# Changing a nanobody against a transport-associated OB domain

The target is the transport-associated OB type 2 domain-containing protein from Hyphomicrobiales.

Target sequence: MVAIIRPERLRISTPGAPRSTDADQRQSVIGTVADTVYAGPLRKYHVQAGTRMLTVREHVASGQQVYSPGDQVRVDWLRSDVRFVTL

Starting nanobody, with positions numbered sequentially along the chain: QVQLQESGGGLVQAGDSLRLSCAASGRTISDYIMGWFRQAPGKEREFVAASNDGTVSTDSVKGRFTISRNNAKNTVYLQMNSLKPEDTAVYYCVAFRLFASIDLDNPDDADYWGQGTQVTVSS

Here is the predicted structure of the unmutated complex.
């Protein structure tokens, strides 16, 4: 039995930024950006959180905050986007 | 750091019900997948159930055990119905911090453990 979440369901923000109105439905972790990679219209962040690495994937759009390696960030997600899967 | 403390264990007869509680402190359980493991004498720790948005349980307890949580009280419960002698074990409350994937059946993927509470089911 595995619990998983897709990278496009993860959201990245500044740790001090106001929480969204749905914060009680979300889970979060603080981490450090290890790398930022572009793949066509997509931006990927690799975020180190404790001993684990998260991949955050977002579409590139104008006016977005962009994070660089070394930045401390919050990664959050809807609790309902975590899936229990039998392997 | 999350500290977990189980309670509600005891000696019961086959067919009885028992409700375990797990009080958490240090951090809110809303950020964790909360679960239960058990260890019978001479056996390895085995996954029982987990709760996040929904729930999941191992086949041997499905339909008899129900995990639930109250995030406001920072507490997790395991309602155990139709208890059998083979349910005799130490029951551990656990917390998993979510990352890209977590193997719920692997005790090493659980980040925090309670001290355990004994459940003994006599024939």
């Amino acid at each position: 039995m595995v619990a998983i979440i897709r990278p496009e369901r993860l959201r990245i923000s500044t740790p001090g930024a106001p929480r969204s109105t749905d914060a009680d439905q979300r889970q979060s972790v603080i981490g450090t950006v290890a790398d930022t990679v572009y793949a066509g219209p997509l931006r990927k962040y690799h975020v180190q959180a404790g001993t684990r690495m998260l991949t955050v994937r977002e579409h590139v759009a104008s006016g977005q905050q962009v994070y660089s390696p070394g930045d401390q960030v919050r990664v959050d997600w809807l609790r309902s986007d975590v899936r229990f899967v039998t392997l | 750091q999350v500290q977990l403390q189980e309670s509600g264990g005891g000696l019961v007869q086959a067919g009885d019900s028992l409700r375990l509680s797990c009080a958490a402190s240090g951090r809110t359980i809303s950020d964790y997948i909360m679960g239960w493991f058990r260890q019978a004498p001479g056996k390895e720790r085995e996954f029982v159930a987990a709760s996040n948005d929904g729930t999941v349980s191992t086949d041997s307890v499905k339909g008899r055990f129900t995990i639930s949580r109250n995030n406001a009280k920072n507490t997790v419960y395991l309602q155990m119905n139709s208890l059998k002698p083979e349910d005799t074990a130490v029951y551990y409350c656990v917390a998993f911090r979510l990352f890209a994937s977590i193997d719920l059946d692997n005790p090493d993927d659980a980040d925090y453990w309670g001290q355990g509470t004994q459940v003994t089911v006599s024939s």

All structures and effects on binding here are computed predictions, not measurements.

## 1. Position 52 in CDR2

Were the binder to carry N to F at position 52, how would it fare against the starting design? Likely worse.

The binder's N52 hydrogen-bonds to target Q27 and packs against R79 and F84. With F, no reliable pose emerges. Its ring cannot make that hydrogen bond, which may be the cost. The starting sequence remains the working design.

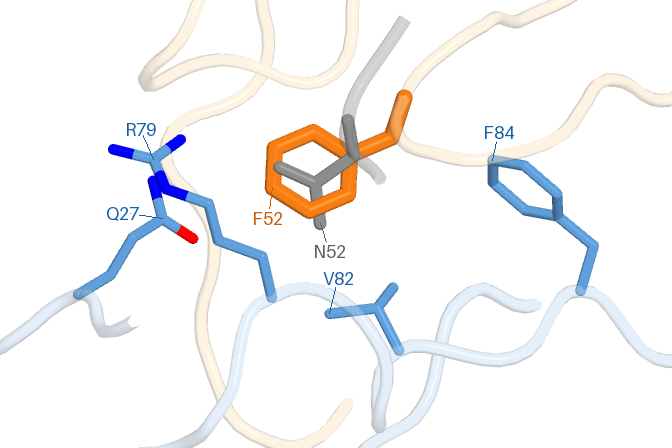
N to F at position 52 near target Q27, R79 and F84, with the old side chain gray, the new one orange and target residues blue. Each close-up shows one of several predicted models, with close polar atoms joined by dashes; the text goes by what most predictions agree on, which may be fewer bonds.

## 2. Position 31 in CDR1

If we introduce D to T at position 31, should we expect the binder to improve? No, expect a decline.

The binder's D31 hydrogen-bonds to the backbone of target S28. T removes the charge and adds a branch near the main chain, but the variant cannot be placed confidently, so the cause stays open. D31 is kept.

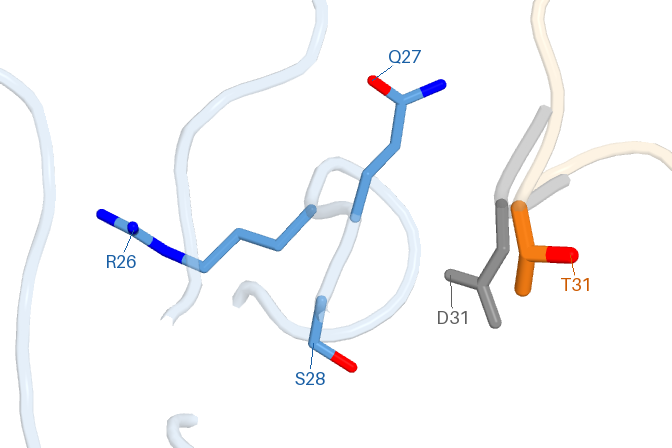
D to T at position 31, with target R26, Q27 and S28.

## 3. Position 52 in CDR2

Is N to R at position 52 predicted to strengthen or weaken binding? It is predicted to weaken it greatly.

N52's contacts with target Q27, R79 and F84 give way to an uncertain pose. R can donate hydrogen bonds, but its positive charge may be unwelcome beside target R79. The change is dropped.

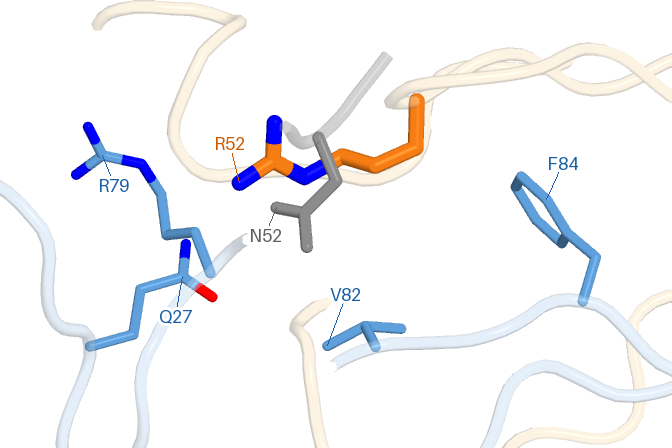
N to R at position 52, with target Q27, R79 and F84.

## 4. Position 99 in CDR3

If the working design acquires F to I at position 99, which way does binding move? Probably nowhere, according to the prediction.

F99 rests against target R52 and L54, and I reaches both as well as A49, so a ring seems unnecessary here. Elsewhere, the hydrogen bonds from binder D31 to target S28 and from binder A100 to target I5 disappear without evident net cost. F99 stays.

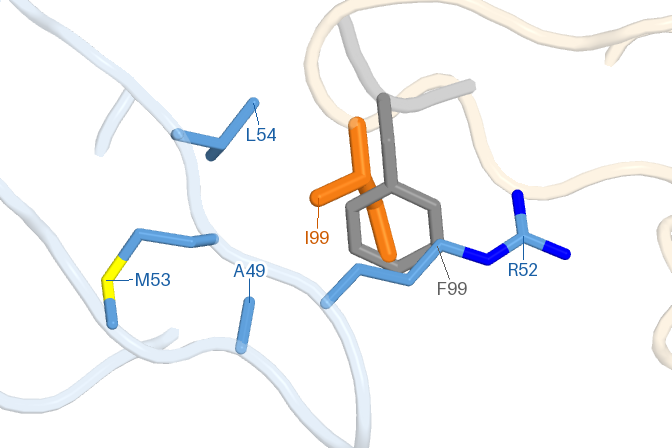
F to I at position 99, with target A49, R52 and L54.

## 5. Position 99 in CDR3

What does F to Y at position 99 do to complex formation? It is predicted to leave it about the same.

Y preserves the packing against target R52 and L54, adds packing with A49 and hydrogen-bonds to the A49 backbone. The new bond may only repay the cost of taking the hydroxyl out of water. The working design is unchanged.

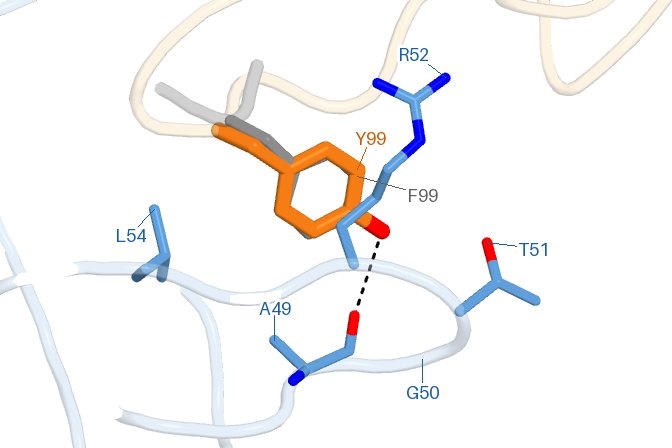
F to Y at position 99, with target A49, R52 and L54.

## 6. Position 103 in CDR3

Does D to G at position 103 make the binder stick better? No, predicted binding stays roughly where it was.

D103 only grazes target M1 and V2, and G grazes just M1, so the side chain appears to contribute little. Binder L104 gains packing with target V2 and A3, while binder D31 loses its bond to S28. The change is not adopted.

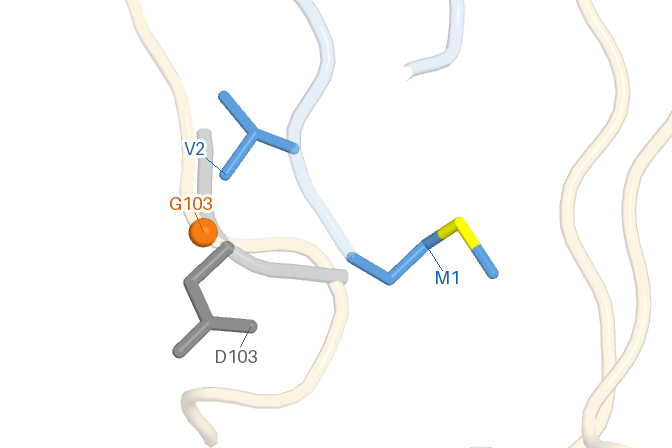
D to G at position 103, with target M1 and V2.

## 7. Position 52 in CDR2

With N to K at position 52, how would the binder compare with the working design? Likely far worse.

No dependable pose replaces the one in which N52 bonds to target Q27. Like R, K brings a long, positive side chain toward target R79, making repulsion a plausible cause. N52 stays.

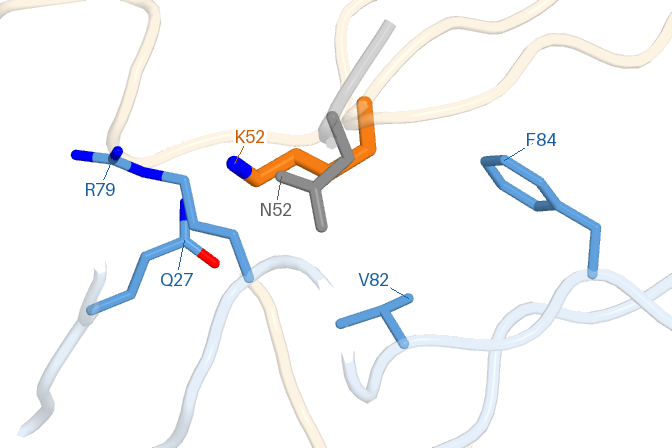
N to K at position 52, with target Q27, R79 and F84.

## 8. Position 52 in CDR2

Should we expect an improvement from N to S at position 52? No, expect a steep decline.

The variant has no trustworthy pose. S is neutral and polar, but it may be too short to reach target Q27 or pack against R79 and F84 as N does. It is set aside.

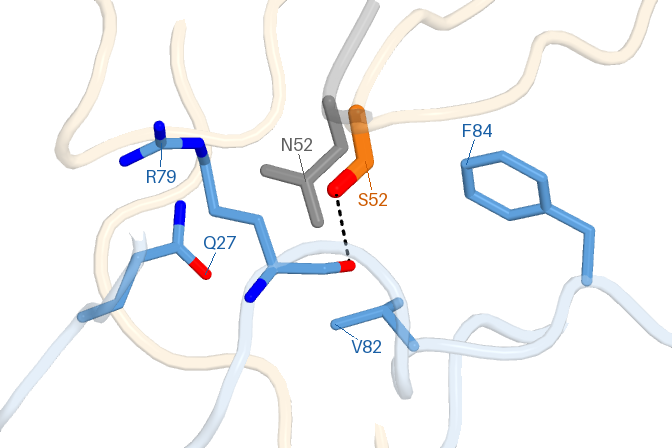
N to S at position 52, with target Q27, R79 and F84.

## 9. Position 53 in CDR2

Is D to T at position 53 predicted to strengthen or weaken binding? It is predicted to weaken it.

D53 lies against target R79 and S80, whereas the T variant's placement is uncertain. A negative charge may suit the neighborhood of R79, although no salt bridge is modelled there. D53 is retained.

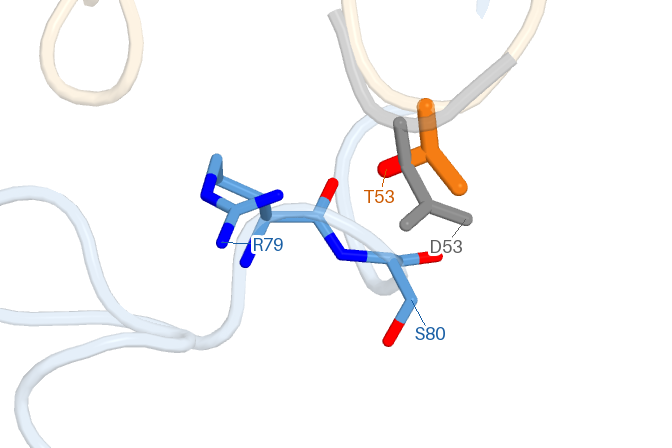
D to T at position 53, with target R79 and S80.

## 10. Position 103 in CDR3

If the working design takes on D to S at position 103, where does binding go? It is expected to stay flat.

S brushes target M1 and V2 as lightly as D does, and binder D105 picks up packing with M1. Together with the G variant, this suggests that the charge at 103 matters little. D103 stays.

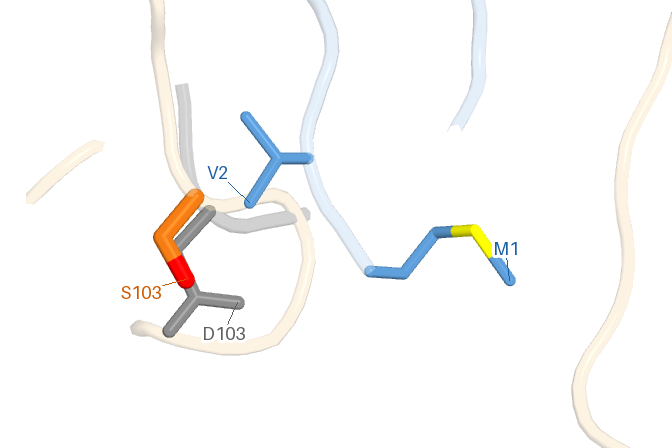
D to S at position 103, with target M1 and V2.

## 11. Position 52 in CDR2

How does N to V at position 52 affect complex formation? It is predicted to disfavor it strongly.

The binder cannot be placed with confidence. Short, branched and nonpolar, V cannot reproduce N52's hydrogen bond to target Q27 and may fill the space by R79 and F84 poorly. The change is discarded.

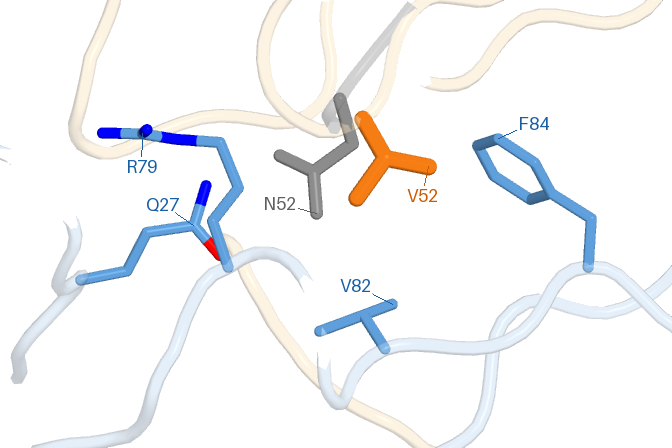
N to V at position 52, laid onto the earlier design's pose, with target Q27, R79 and F84.

## 12. Position 52 in CDR2

Does N to Y at position 52 help the binder hold the target? Yes, it is predicted to improve binding.

Y keeps N's hydrogen bond to target Q27, adds one to W77, and packs against R79 and V82 in place of R79 and F84. Since F fares worse and lacks only the hydroxyl, that group probably makes the difference. The site seems to suit a neutral hydrogen-bonding side chain with enough reach.

CDR1 also resettles. Binder D31 trades its bond to target S28 for a backbone bond to Q27 and a salt bridge with R79, while binder S30 lets go of Q27 and I33 of F84. Y52 enters the working design.

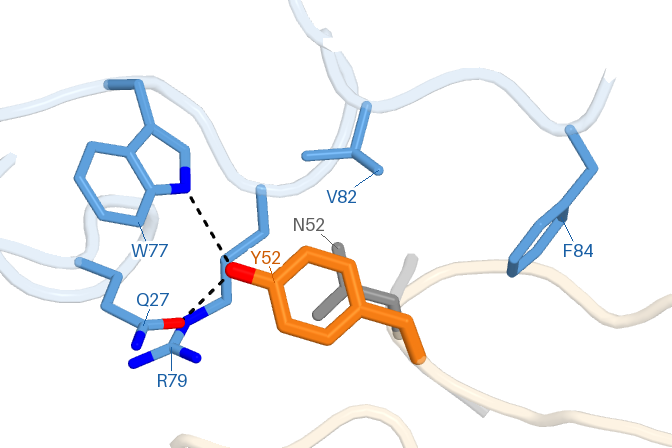
N to Y at position 52, with target Q27, W77, R79 and V82.

## 13. Position 100 in CDR3

Were the binder to carry A to N at position 100, how would it fare against the working design? Likely far better.

The small A100 side chain only skims target A3, M53 and L54. N100 has the main-chain bond to target I5 seen in the starting design, and it also hydrogen-bonds to the backbones of I5 and T55 and packs against T55. An amide both donates and accepts hydrogen bonds, which probably lets it bridge these segments.

Binder I33 also regains target F84, and binder R97 bonds to target T51. N100 is carried forward.

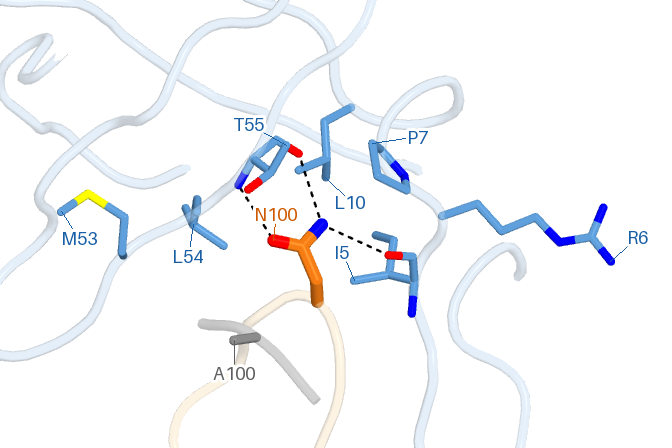
A to N at position 100, with target I5, M53, L54 and T55.

## 14. Position 97 in CDR3

If we introduce R to D at position 97, should the binder improve? No, a decline is expected.

R97 hydrogen-bonds to target T51 but sits near the like charge of target R52. D removes that repulsion, yet makes only glancing contact with R52 and no salt bridge. The T51 bond is lost, as is binder D31's packing against target Q27, and these losses may outweigh the relief. R97 stays.

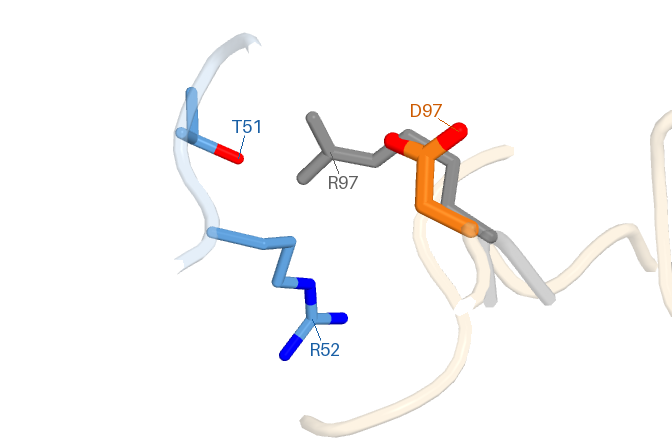
R to D at position 97, with target T51 and R52.

## 15. Position 31 in CDR1

Is D to P at position 31 predicted to strengthen or weaken binding? It is predicted to weaken it sharply.

D31 now packs against target Q27, bonds to it through the backbone and forms a salt bridge with R79. The P variant yields no reliable pose. P lacks both the charge and a backbone NH, and it may distort the loop. D31 is kept.

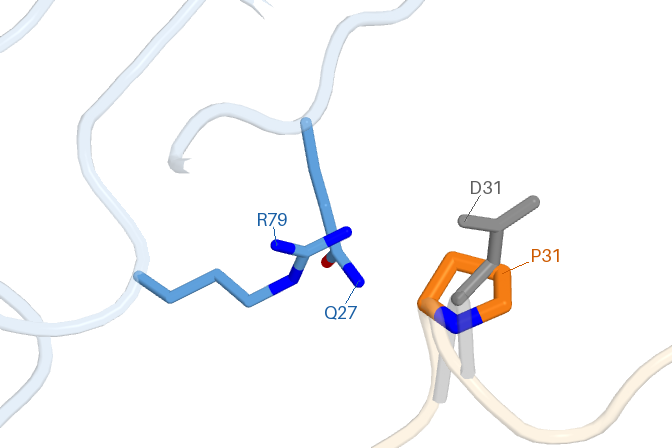
D to P at position 31, with target Q27 and R79.

## 16. Positions 51 and 100

If the working design acquires S to K at position 51 and N to D at position 100, which way does binding move? Far downward, by the prediction.

At binder position 51 in CDR2, both S and K scarcely reach target F84. D100 still bonds to target T55 and packs against L54 and T55, but loses N100's bonds to I5. Binder F99 gains packing with target A49 and L54.

D lacks the amide's hydrogen-bond donor, which could explain the decline, but neither change is tested alone. Both are dropped.

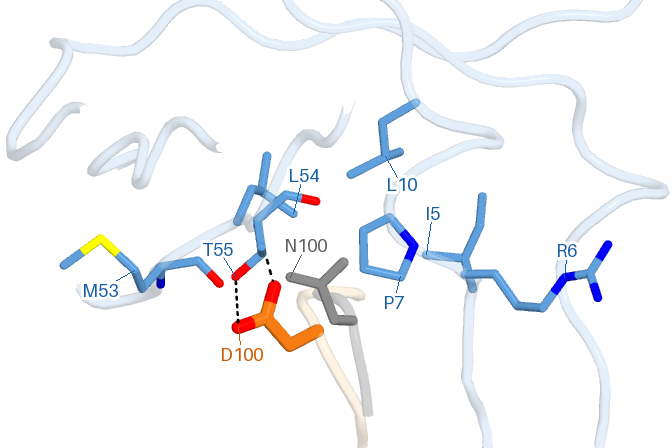
N to D at position 100, with target I5, L54 and T55.

## 17. Positions 97 and 101

What do R to E at position 97 and S to Y at position 101 together do to complex formation? They are predicted to favor it.

E97 gives up the hydrogen bond to target T51 and only brushes T51 and R52, but it removes the like-charge pairing. S101 hardly meets target V2, A3 and I4, whereas Y101 packs against the nonpolar V2 and I4. Binder A50 gains contact with target F84, while binder D31 loses its Q27 packing and R79 salt bridge.

Better packing and reduced repulsion are both plausible, and the credit cannot be divided. Both changes join the working design.

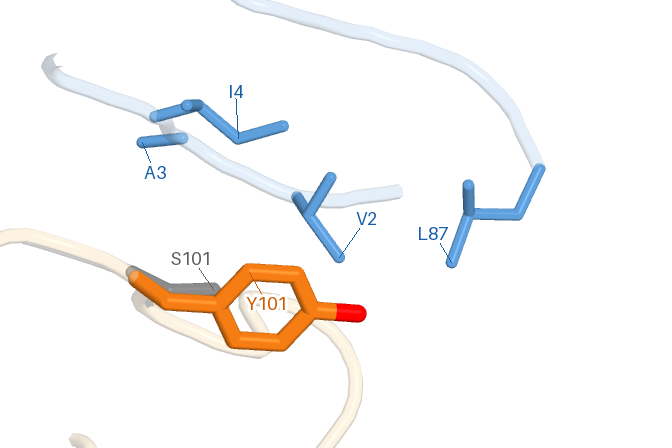
S to Y at position 101, with target V2, A3 and I4.

## 18. Position 101 in CDR3

Does Y to L at position 101 make the binder stick better? No, it is predicted to make binding worse.

L packs against target V2 and I4 just as Y does. Binder D31 recovers its Q27 packing and R79 salt bridge, and binder T55 meets target F84. However, binder A50, D53 and V56 lose their packing with target F84, S80 and M1, respectively.

The broader ring may cover this patch better, though the contacts do not settle the reason. Y101 stays.

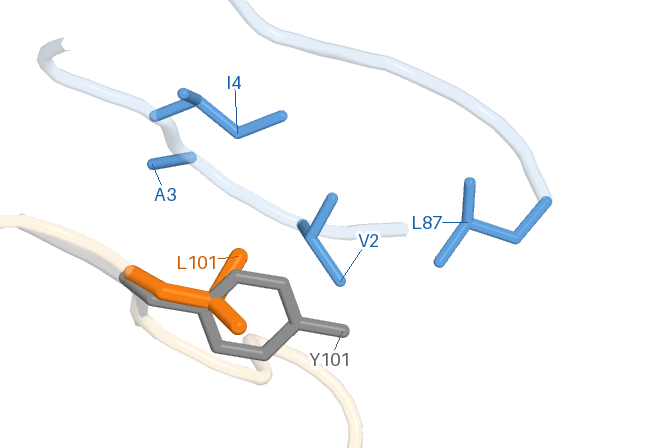
Y to L at position 101, with target V2, A3 and I4.

## The resulting design

Variant 17 is the best overall, carrying Y52, E97, N100 and Y101. It is predicted to bind far better than the starting design, with a confidently modelled interface.

Final sequence: QVQLQESGGGLVQAGDSLRLSCAASGRTISDYIMGWFRQAPGKEREFVAASYDGTVSTDSVKGRFTISRNNAKNTVYLQMNSLKPEDTAVYYCVAFELFNYIDLDNPDDADYWGQGTQVTVSS

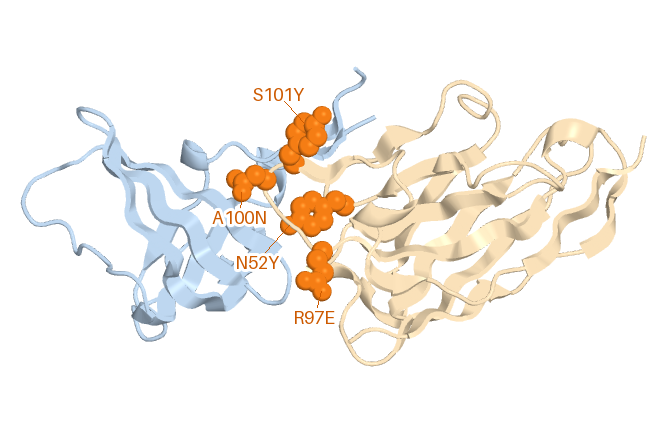
The whole final complex, with the target pale blue, the binder pale orange and the side chains that differ from the start as orange spheres.

## What the predictions favor for this target

The modelled interface rests on CDR3 running along the target's N-terminal segment, with the backbones of binder N100, I102 and L104 bonded to target I5, A3 and M1. The predictions favor an amide at 100 to link target I5 and T55, and Y over L at 101 against target V2 and I4. Nonpolar binder residues supply further packing: L98 against target W77 and V82, and I33, V56 and L104 against F84.

At binder position 52, the predictions favor Y, whose hydroxyl reaches target Q27 and W77. F, S, V, R and K are all best avoided there. D is preferred to T or P at 31, and to T at 53, beside target R79. The combination of K51 and D100 is also disfavored.

Near target R52, which forms a salt bridge with binder D111 in the final model, a negative charge at 97 is not enough in itself: D alone is disfavored, and E is supported only alongside Y101. Positions 99 and 103 look more forgiving, accepting F, I or Y and D, G or S, respectively.